Designing a minibinder for a Thermotoga rubrerythrin domain

The target, a rubrerythrin diiron-binding domain-containing protein from Thermotoga: MSMFSAKELLNIAVRVEKEGEEFYRKIAERFTQPDIKEFFSYMSRQEAEHARTFEKIGEEVGAKEETYLDMEDTEEYLKSFVEGKFFPSPEVMERYLKEKSVEEAIDFSISVEKETIIFYYEILELLKNEKARSLVKGIIEQEKQHVVKLLRIKGMIT

The starting binder, 90 residues long: NDFSEEFRELVKDFLEELKEEKEEEGEDLNESELSEFVDVKEIVNRAIEVFKNDMDKLEKAVRVLLIIFGDSEEEIEELMKEVEELKKKQ

Backbone model:
């Protein structure tokens, strides 16, 4: 029988957000137009703030919020997020950003934002602490707005 | 460079003022939470004041602010037209 703690999933969320911070920073470095660079710099700072929020949530939840995942299918599903990668390694990411168009990088960003939203809904379903749940809901809504903002800049560029 | 530093200072100053307002209301909000409360017309008006002597910088600043903080496509279009009219008068 296997158990997932909410803290383990929250630690993964912190890592995902830190990878997102770096990803957006590298996109900003690729552009020469100052206004576009500042947009992606803003996105990077938002991801950094999310990482700090998930760290804070993890401290509040602690180990006592053990989750009962007795169903093997649910465990395998959640493991797919733990074992999967949202972002490529820094080396692969650097090559990717050199080889792909700006539009392709934006589309990839939208895809990753949607995947993080799905994962954060799964975290939300496992959390019992109402303060923690409220903070995660706030992050989910902000990630949805990231998709909207990415669509806006995509429309501006293309 | 000059635009990036001026833009970041504008946004930072605006968000700090908003943070102080929210703290007076009993709320302690981080930067991402504060961004949700930004009135896009107010921050665009601030950009007009900051960049009034450089219409190219103003246009860039407003474009970024509208992408980040805009509430609707109609509002974004209206504010972009207003800045375009200001640029024509220069």
């Amino acid at each position: 029988m296997s158990m997932f703690s909410a803290k383990e999933l929250l630690n993964i969320a912190v890592r995902v957000e830190k990878e997102g911070e770096e990803f957006y920073r590298k996109i900003a470095e690729r552009f020469t137009q100052p206004d576009i660079k500042e947009f992606f710099s803003y996105m990077s700072r938002q991801e950094a703030e999310h990482a700090r929020t998930f760290e804070k949530i993890g401290e509040e939840v602690g180990a006592k919020e053990e989750t009962y995942l007795d169903m093997e299918d649910t465990e395998e599903y959640l493991k797919s997020f733990v074992e999967g990668k949202f972002f490529p390694s820094p080396e692969v990411m650097e090559r990717y950003l050199k080889e792909k168009s700006v539009e392709e990088a934006i589309d990839f960003s939208i895809s990753v934002e949607k995947e993080t939203i799905i994962f954060y809904y799964e975290i939300l379903e496992l959390l019992k602490n109402e303060k923690a749940r409220s903070l995660v809901k706030g992050i989910i809504e902000q990630e949805k707005q990231h998709v909207v903002k990415l669509l806006r800049i995509k429309g501006m560029i293309t | 460079n000059d635009f990036s530093e001026e833009f970041r200072e504008l946004v930072k100053d605006f968000l700090e003022e908003l943070k102080e307002e929210k703290e007076e209301e009993g709320e302690d909000l981080n930067e991402s939470e504060l961004s949700e409360f930004v009135d896009v017309k107010e921050i665009v008006n601030r950009a007009i004041e900051v960049f009034k002597n450089d219409m190219d910088k103003l246009e860039k600043a407003v474009r970024v602010l509208l992408i980040i903080f805009g509430d609707s496509e109609e509002e974004i279009e209206e504010l972009m037209k207003e800045v375009e009219e200001l640029k024509k008068k220069q």

The site lies on the target's helices. It combines nonpolar and aromatic residues (P34, F39, Y42, I153, M156) with acids (D35, E38, E49), bases (R45, K149, R152) and glutamines (Q46, Q142). All structures and binding effects here come from prediction rather than measurement. Each design modifies the running best and is compared with it, beginning with the starting binder.

Problem. Binder S32, in helix 2, rests against target E49 and hydrogen-bonds to target Q142. Is the predicted effect of S32A on affinity positive, negative or null?

Solution. Positive, and this becomes the running best. A32 keeps the E49 contact but gives up the hydrogen bond. Alanine favors helices and has no hydroxyl to strip of water, which may outweigh that loss.

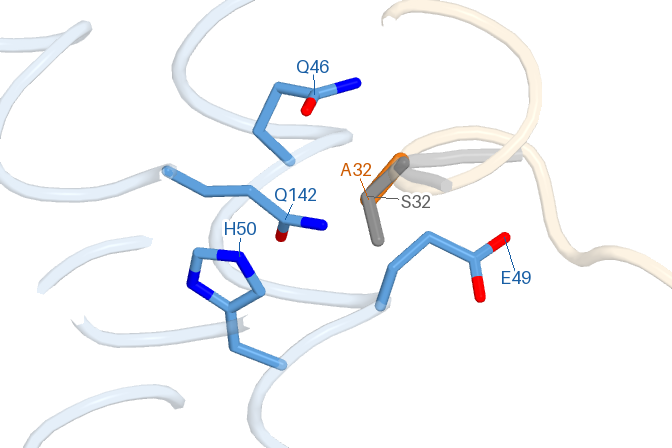
S32A near target Q46, E49, H50 and Q142, with the old side chain gray, the new one orange and target residues blue. Throughout, dashed lines are the polar contacts of just the one model drawn; only those that persist from model to model count as bonds in the text.

Problem. Binder R8, in helix 1, lies against target E38 and forms a salt bridge with it. Is the R8Q variant predicted to lose affinity?

Solution. No, predicted affinity is preserved, and the running best stands. Q8 hydrogen-bonds to E38, while binder F3 and V64 also reach E38 and binder K60 meets target P34. A positive charge seems unnecessary here.

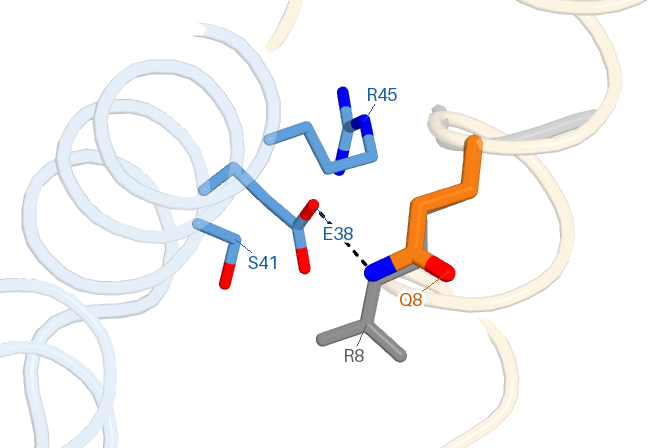
R8Q with target E38, S41 and R45.

Problem. In binder helix 4, K60 grazes target D35 and L66 grazes target R152. Is K60N+L66V a gain or a loss for predicted binding?

Solution. Seemingly a large loss, so neither change is kept. The variant cannot be placed reliably on the target. Such light contacts do not explain this, and the two changes cannot be judged separately.

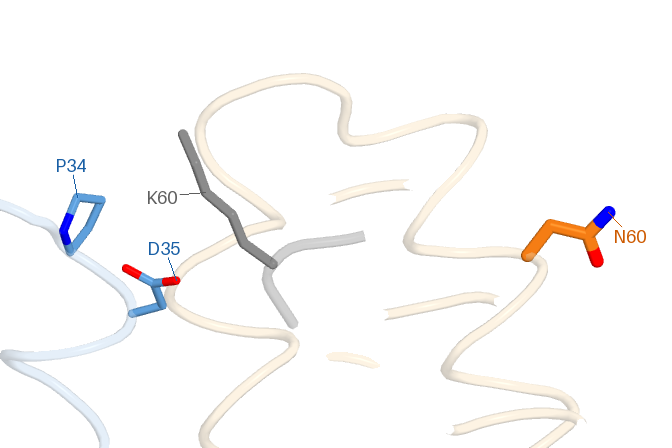
K60N overlaid on the earlier design's pose, with target P34 and D35.

Problem. Binder E31, in helix 2, forms a salt bridge with target R45 and sits against the like-charged target E49. Binder I68, in helix 4, contacts target F39 and Y42, and its backbone hydrogen-bonds to target K149. The budget covers only variants predicted to improve binding. Does E31P+I68L qualify?

Solution. It doesn't; predicted binding falls sharply, leaving no trustworthy model of the complex. Proline removes the charge and can distort a helix, while leucine's different branching may fit the aromatic patch poorly. Either could be responsible.

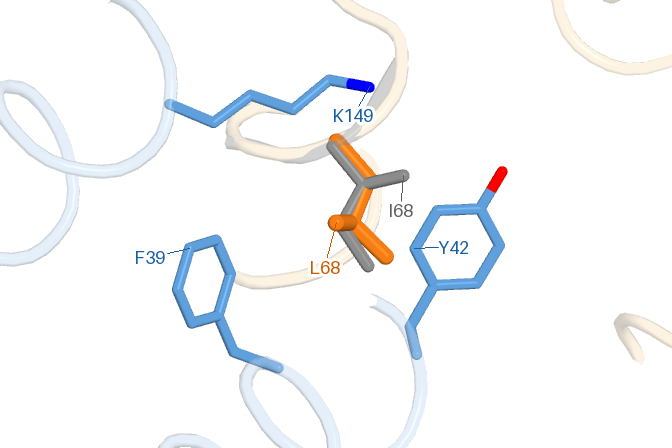
I68L with target F39, Y42 and K149.

Problem. Binder A32 touches target E49, and binder K60 brushes target D35. True or false: with A32R+K60V, the binder is predicted to bind less well than the running best.

Solution. True, by a wide margin, and its placement becomes uncertain. Arginine may be too bulky where alanine fits. However, both designs that replace K60 fare badly, so the lysine may matter too. Neither change is tested alone.

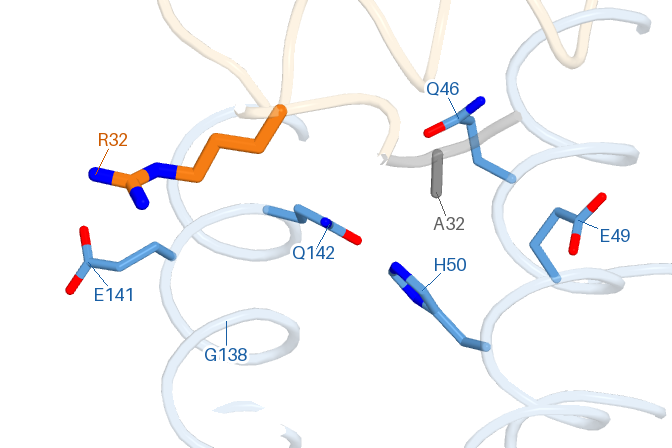
A32R overlaid on the earlier design's pose, with target Q46, E49, H50, G138, E141 and Q142.

Problem. Binder R8 still holds its salt bridge with target E38. Would the R8G variant be expected to bind less well than the running best?

Solution. No, about as well, and R8 stays. G8 makes no lasting contact with the target. With both glutamine and glycine tolerated, this salt bridge probably contributes little.

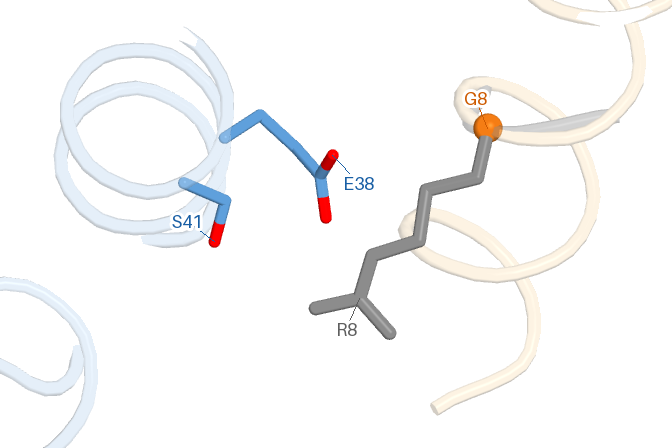
R8G with target E38 and S41.

Problem. Binder S35, in helix 2, only just reaches target Y42 and Q46. Is the predicted effect of S35N positive, negative or null?

Solution. Negative, so the running best keeps its serine. The longer N35 hydrogen-bonds to both residues and leans on Y42, but binder E36 loses its hydrogen bond to target Q142. The new bonds may not repay the local adjustment in this sequence.

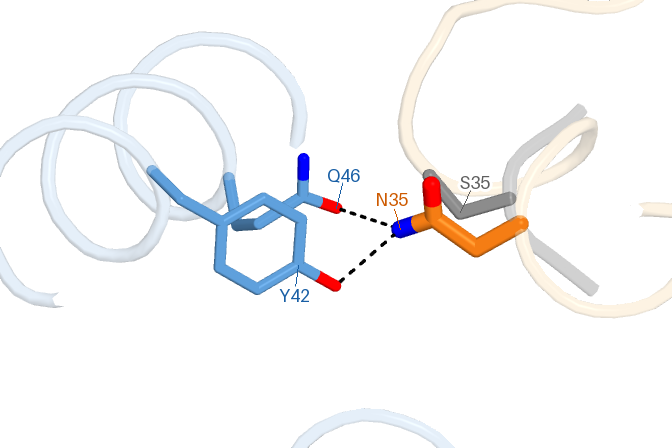
S35N with target Y42 and Q46.

Problem. Binder K22, in helix 1, and binder N45, in helix 3, have no persistent target contacts. Is the K22Y+N45D variant predicted to lose affinity?

Solution. No, predicted affinity holds level, and the pair is set aside. Neither new residue engages the target, which probably explains the indifference.

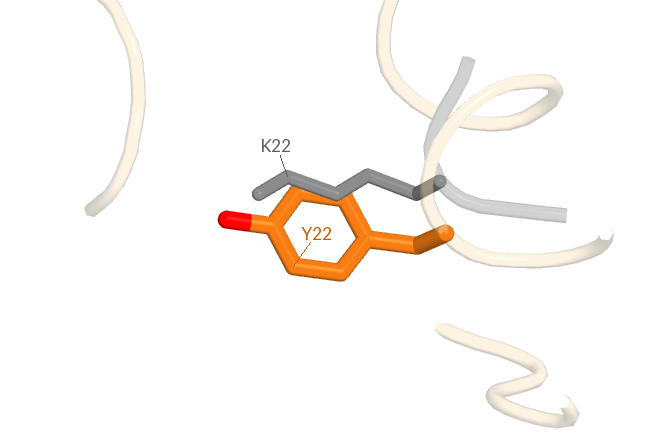
K22Y, with no target residue near enough to draw.

Problem. Binder R63, in helix 4, lies against target M156. Is R63L a gain or a loss for predicted binding?

Solution. Seemingly a heavy loss, with no dependable binding arrangement, so R63 stays. Leucine might look suited to a methionine neighbor, but it lacks arginine's reach and charge. In the starting model R63 also forms a salt bridge with target D35, so a long cation may suit this spot.

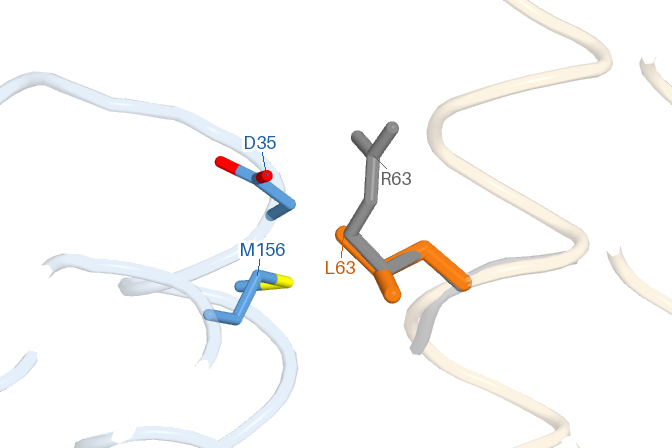
R63L overlaid on the earlier design's pose, with target D35 and M156.

Problem. Binder K57 and F69, both in helix 4, make no regular contact with the target. If only predicted improvements are worth making, does K57D+F69Y qualify?

Solution. It qualifies; predicted binding goes up, and the running best takes both changes. D57 remains out of contact, while Y69, with its added hydroxyl, lightly touches target Y42. That hardly explains the gain, and neither change can be credited alone.

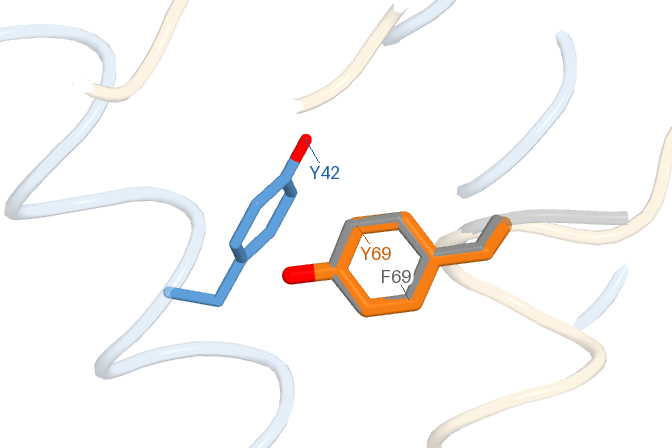
F69Y with target Y42.

Problem. In binder helix 1, F3 rests on target P34 and F7 on target E38. True or false: with F3A+F7V, the binder is predicted to bind less well than the running best.

Solution. True, far less well, so both phenylalanines stay. The smaller residues touch the same partners, and binder S4 and V64 gain contacts with target P34 and F39, respectively. However, binder A32 leaves target E49, and binder R8 nears the like-charged target R45. The rings may provide bulk that seats the binder or supports its fold.

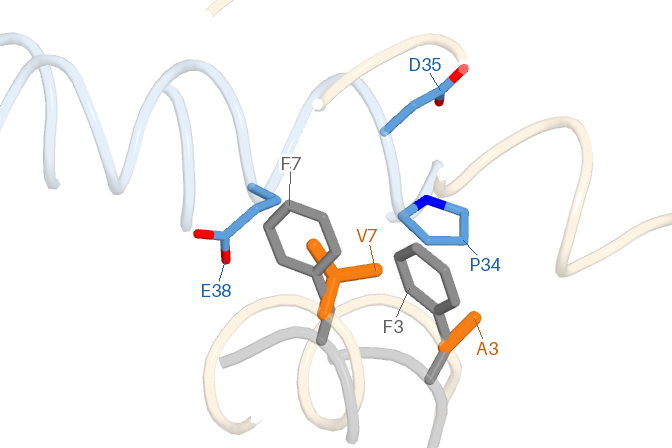
F3A+F7V with target P34, D35 and E38.

Problem. Binder S35 skims target Y42 and Q46, and binder L66 skims target R152. Would the S35N+L66V variant be expected to bind less well than the running best?

Solution. No, it is predicted to bind better and becomes the running best. N35 again hydrogen-bonds to Y42 and Q46, and binder E36 again lets go of target Q142. This time binder E31 gains a hydrogen bond to Q46, and the backbone of binder A32 gains one to Q142. V66 lightly touches target R152 and M156.

Both changes appeared earlier in losing designs. Valine, or the D57 and Y69 now present, may let helix 2 settle into a fuller polar network, but the cause is not isolated.

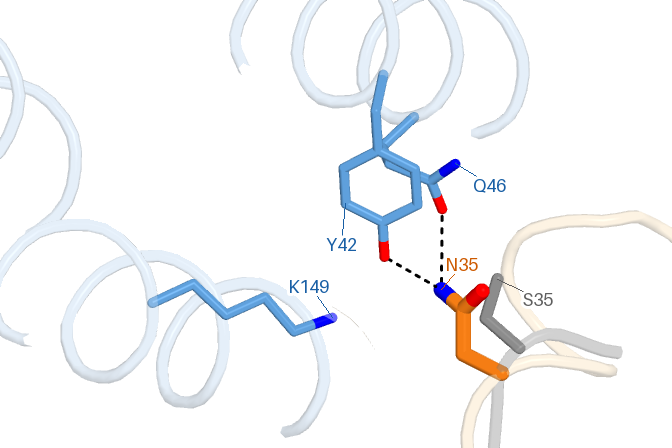
S35N with target Y42, Q46 and K149.

Problem. Binder S4, in helix 1, hydrogen-bonds to target E38, and binder E73, in helix 5, forms a salt bridge with target R152. Is the predicted effect of S4T+E73D positive, negative or null?

Solution. Null, and the pair is not kept. T4 and the shorter D73 retain only faint contact with their partners. Both bonds seem dispensable, perhaps because water competes well for these polar groups.

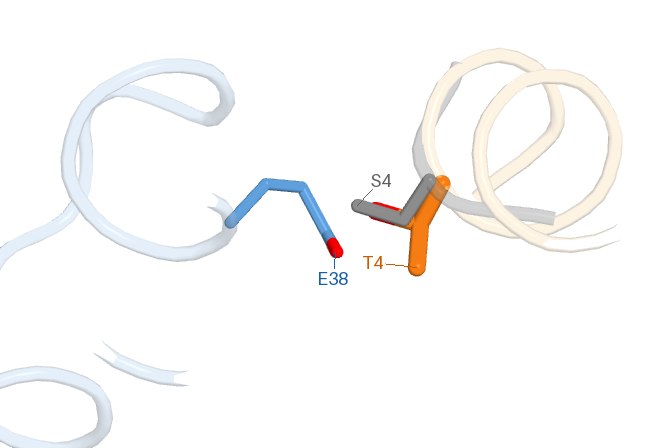
S4T with target E38.

Problem. Binder E31 now pairs with target R45 and hydrogen-bonds to target Q46, while lying against the acidic target E49. Is the E31K variant predicted to lose affinity?

Solution. Yes, much of the predicted affinity is lost, and E31 stays. K31 scarcely reaches E49 and keeps neither bond. Nearby, binder N30 leaves E49, and binder A32 and N35 lose their hydrogen bonds to target Q142 and Y42, respectively. Glutamate appears to organize this region, with its pairing to R45 outweighing repulsion from E49.

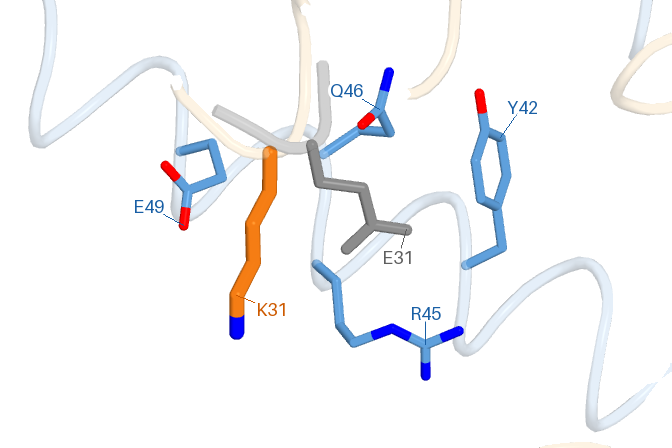
E31K with target Y42, R45, Q46 and E49.

Problem. Binder I68 sits on target F39 and Y42, with a backbone hydrogen bond to target K149. Is I68V a gain or a loss for predicted binding?

Solution. Seemingly neither, so I68 remains. V68 preserves all these contacts. Valine shares isoleucine's branching next to the backbone, which may explain its fit, although leucine was only tried alongside E31P.

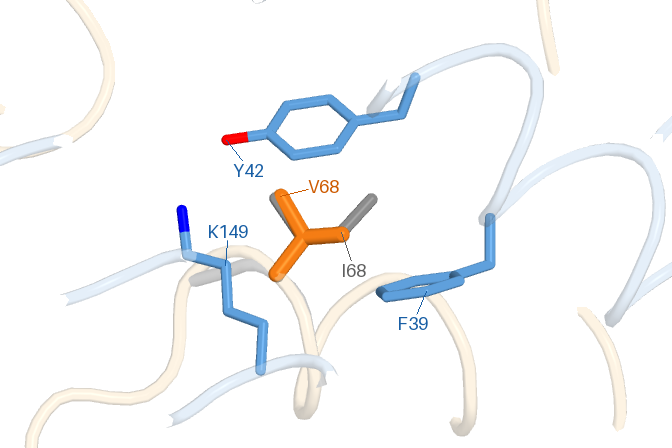
I68V with target F39, Y42 and K149.

The best design overall carries S32A+S35N+K57D+L66V+F69Y. It is predicted to bind far better than the starting binder, with a confidently modelled interface.

Its sequence: NDFSEEFRELVKDFLEELKEEKEEEGEDLNEAELNEFVDVKEIVNRAIEVFKNDMDDLEKAVRVLVIIYGDSEEEIEELMKEVEELKKKQ

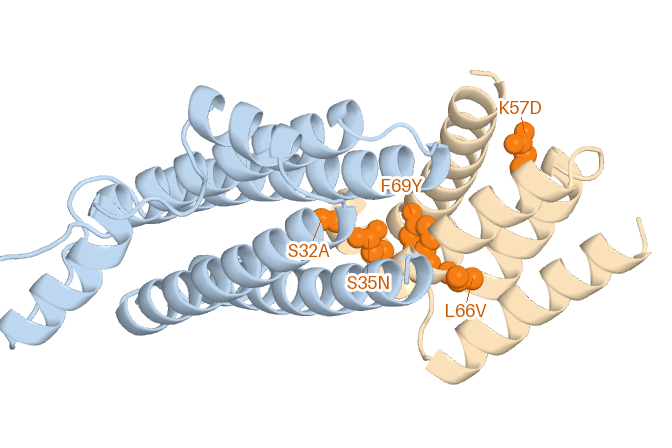
The final complex, with the target pale blue, the binder pale orange and side chains that differ from the start as orange spheres.

The predictions favor a binder whose helix 4 covers the target's nonpolar patch. Binder I67, never varied, contacts target F39, K149, R152, I153 and M156, while isoleucine or valine at binder position 68 meets target F39 and Y42. The backbones of binder residues 67 and 70 hydrogen-bond to target R152, and that of 68 to target K149. Beside them, arginine is favored at binder position 63, between target D35 and M156.

In binder helix 2, the predictions favor glutamate at 31 for target R45 and Q46, and a small alanine at 32 against target E49. Asparagine at 35 bonds to target Y42 and Q46, but appears in an improved design only alongside binder D57, V66 and Y69. In binder helix 1, the aromatic pair F3 and F7 is favored against target P34 and E38, whereas the polar bonds from binder positions 4 and 8, like that from 73 in helix 5, look negotiable.

The changes to avoid are reversing the charge at binder position 31, putting leucine at 63 and shrinking both helix 1 phenylalanines. Proline at 31, a bulky residue at 32 and replacement of binder K60 also call for caution, though each was tested only with a second change.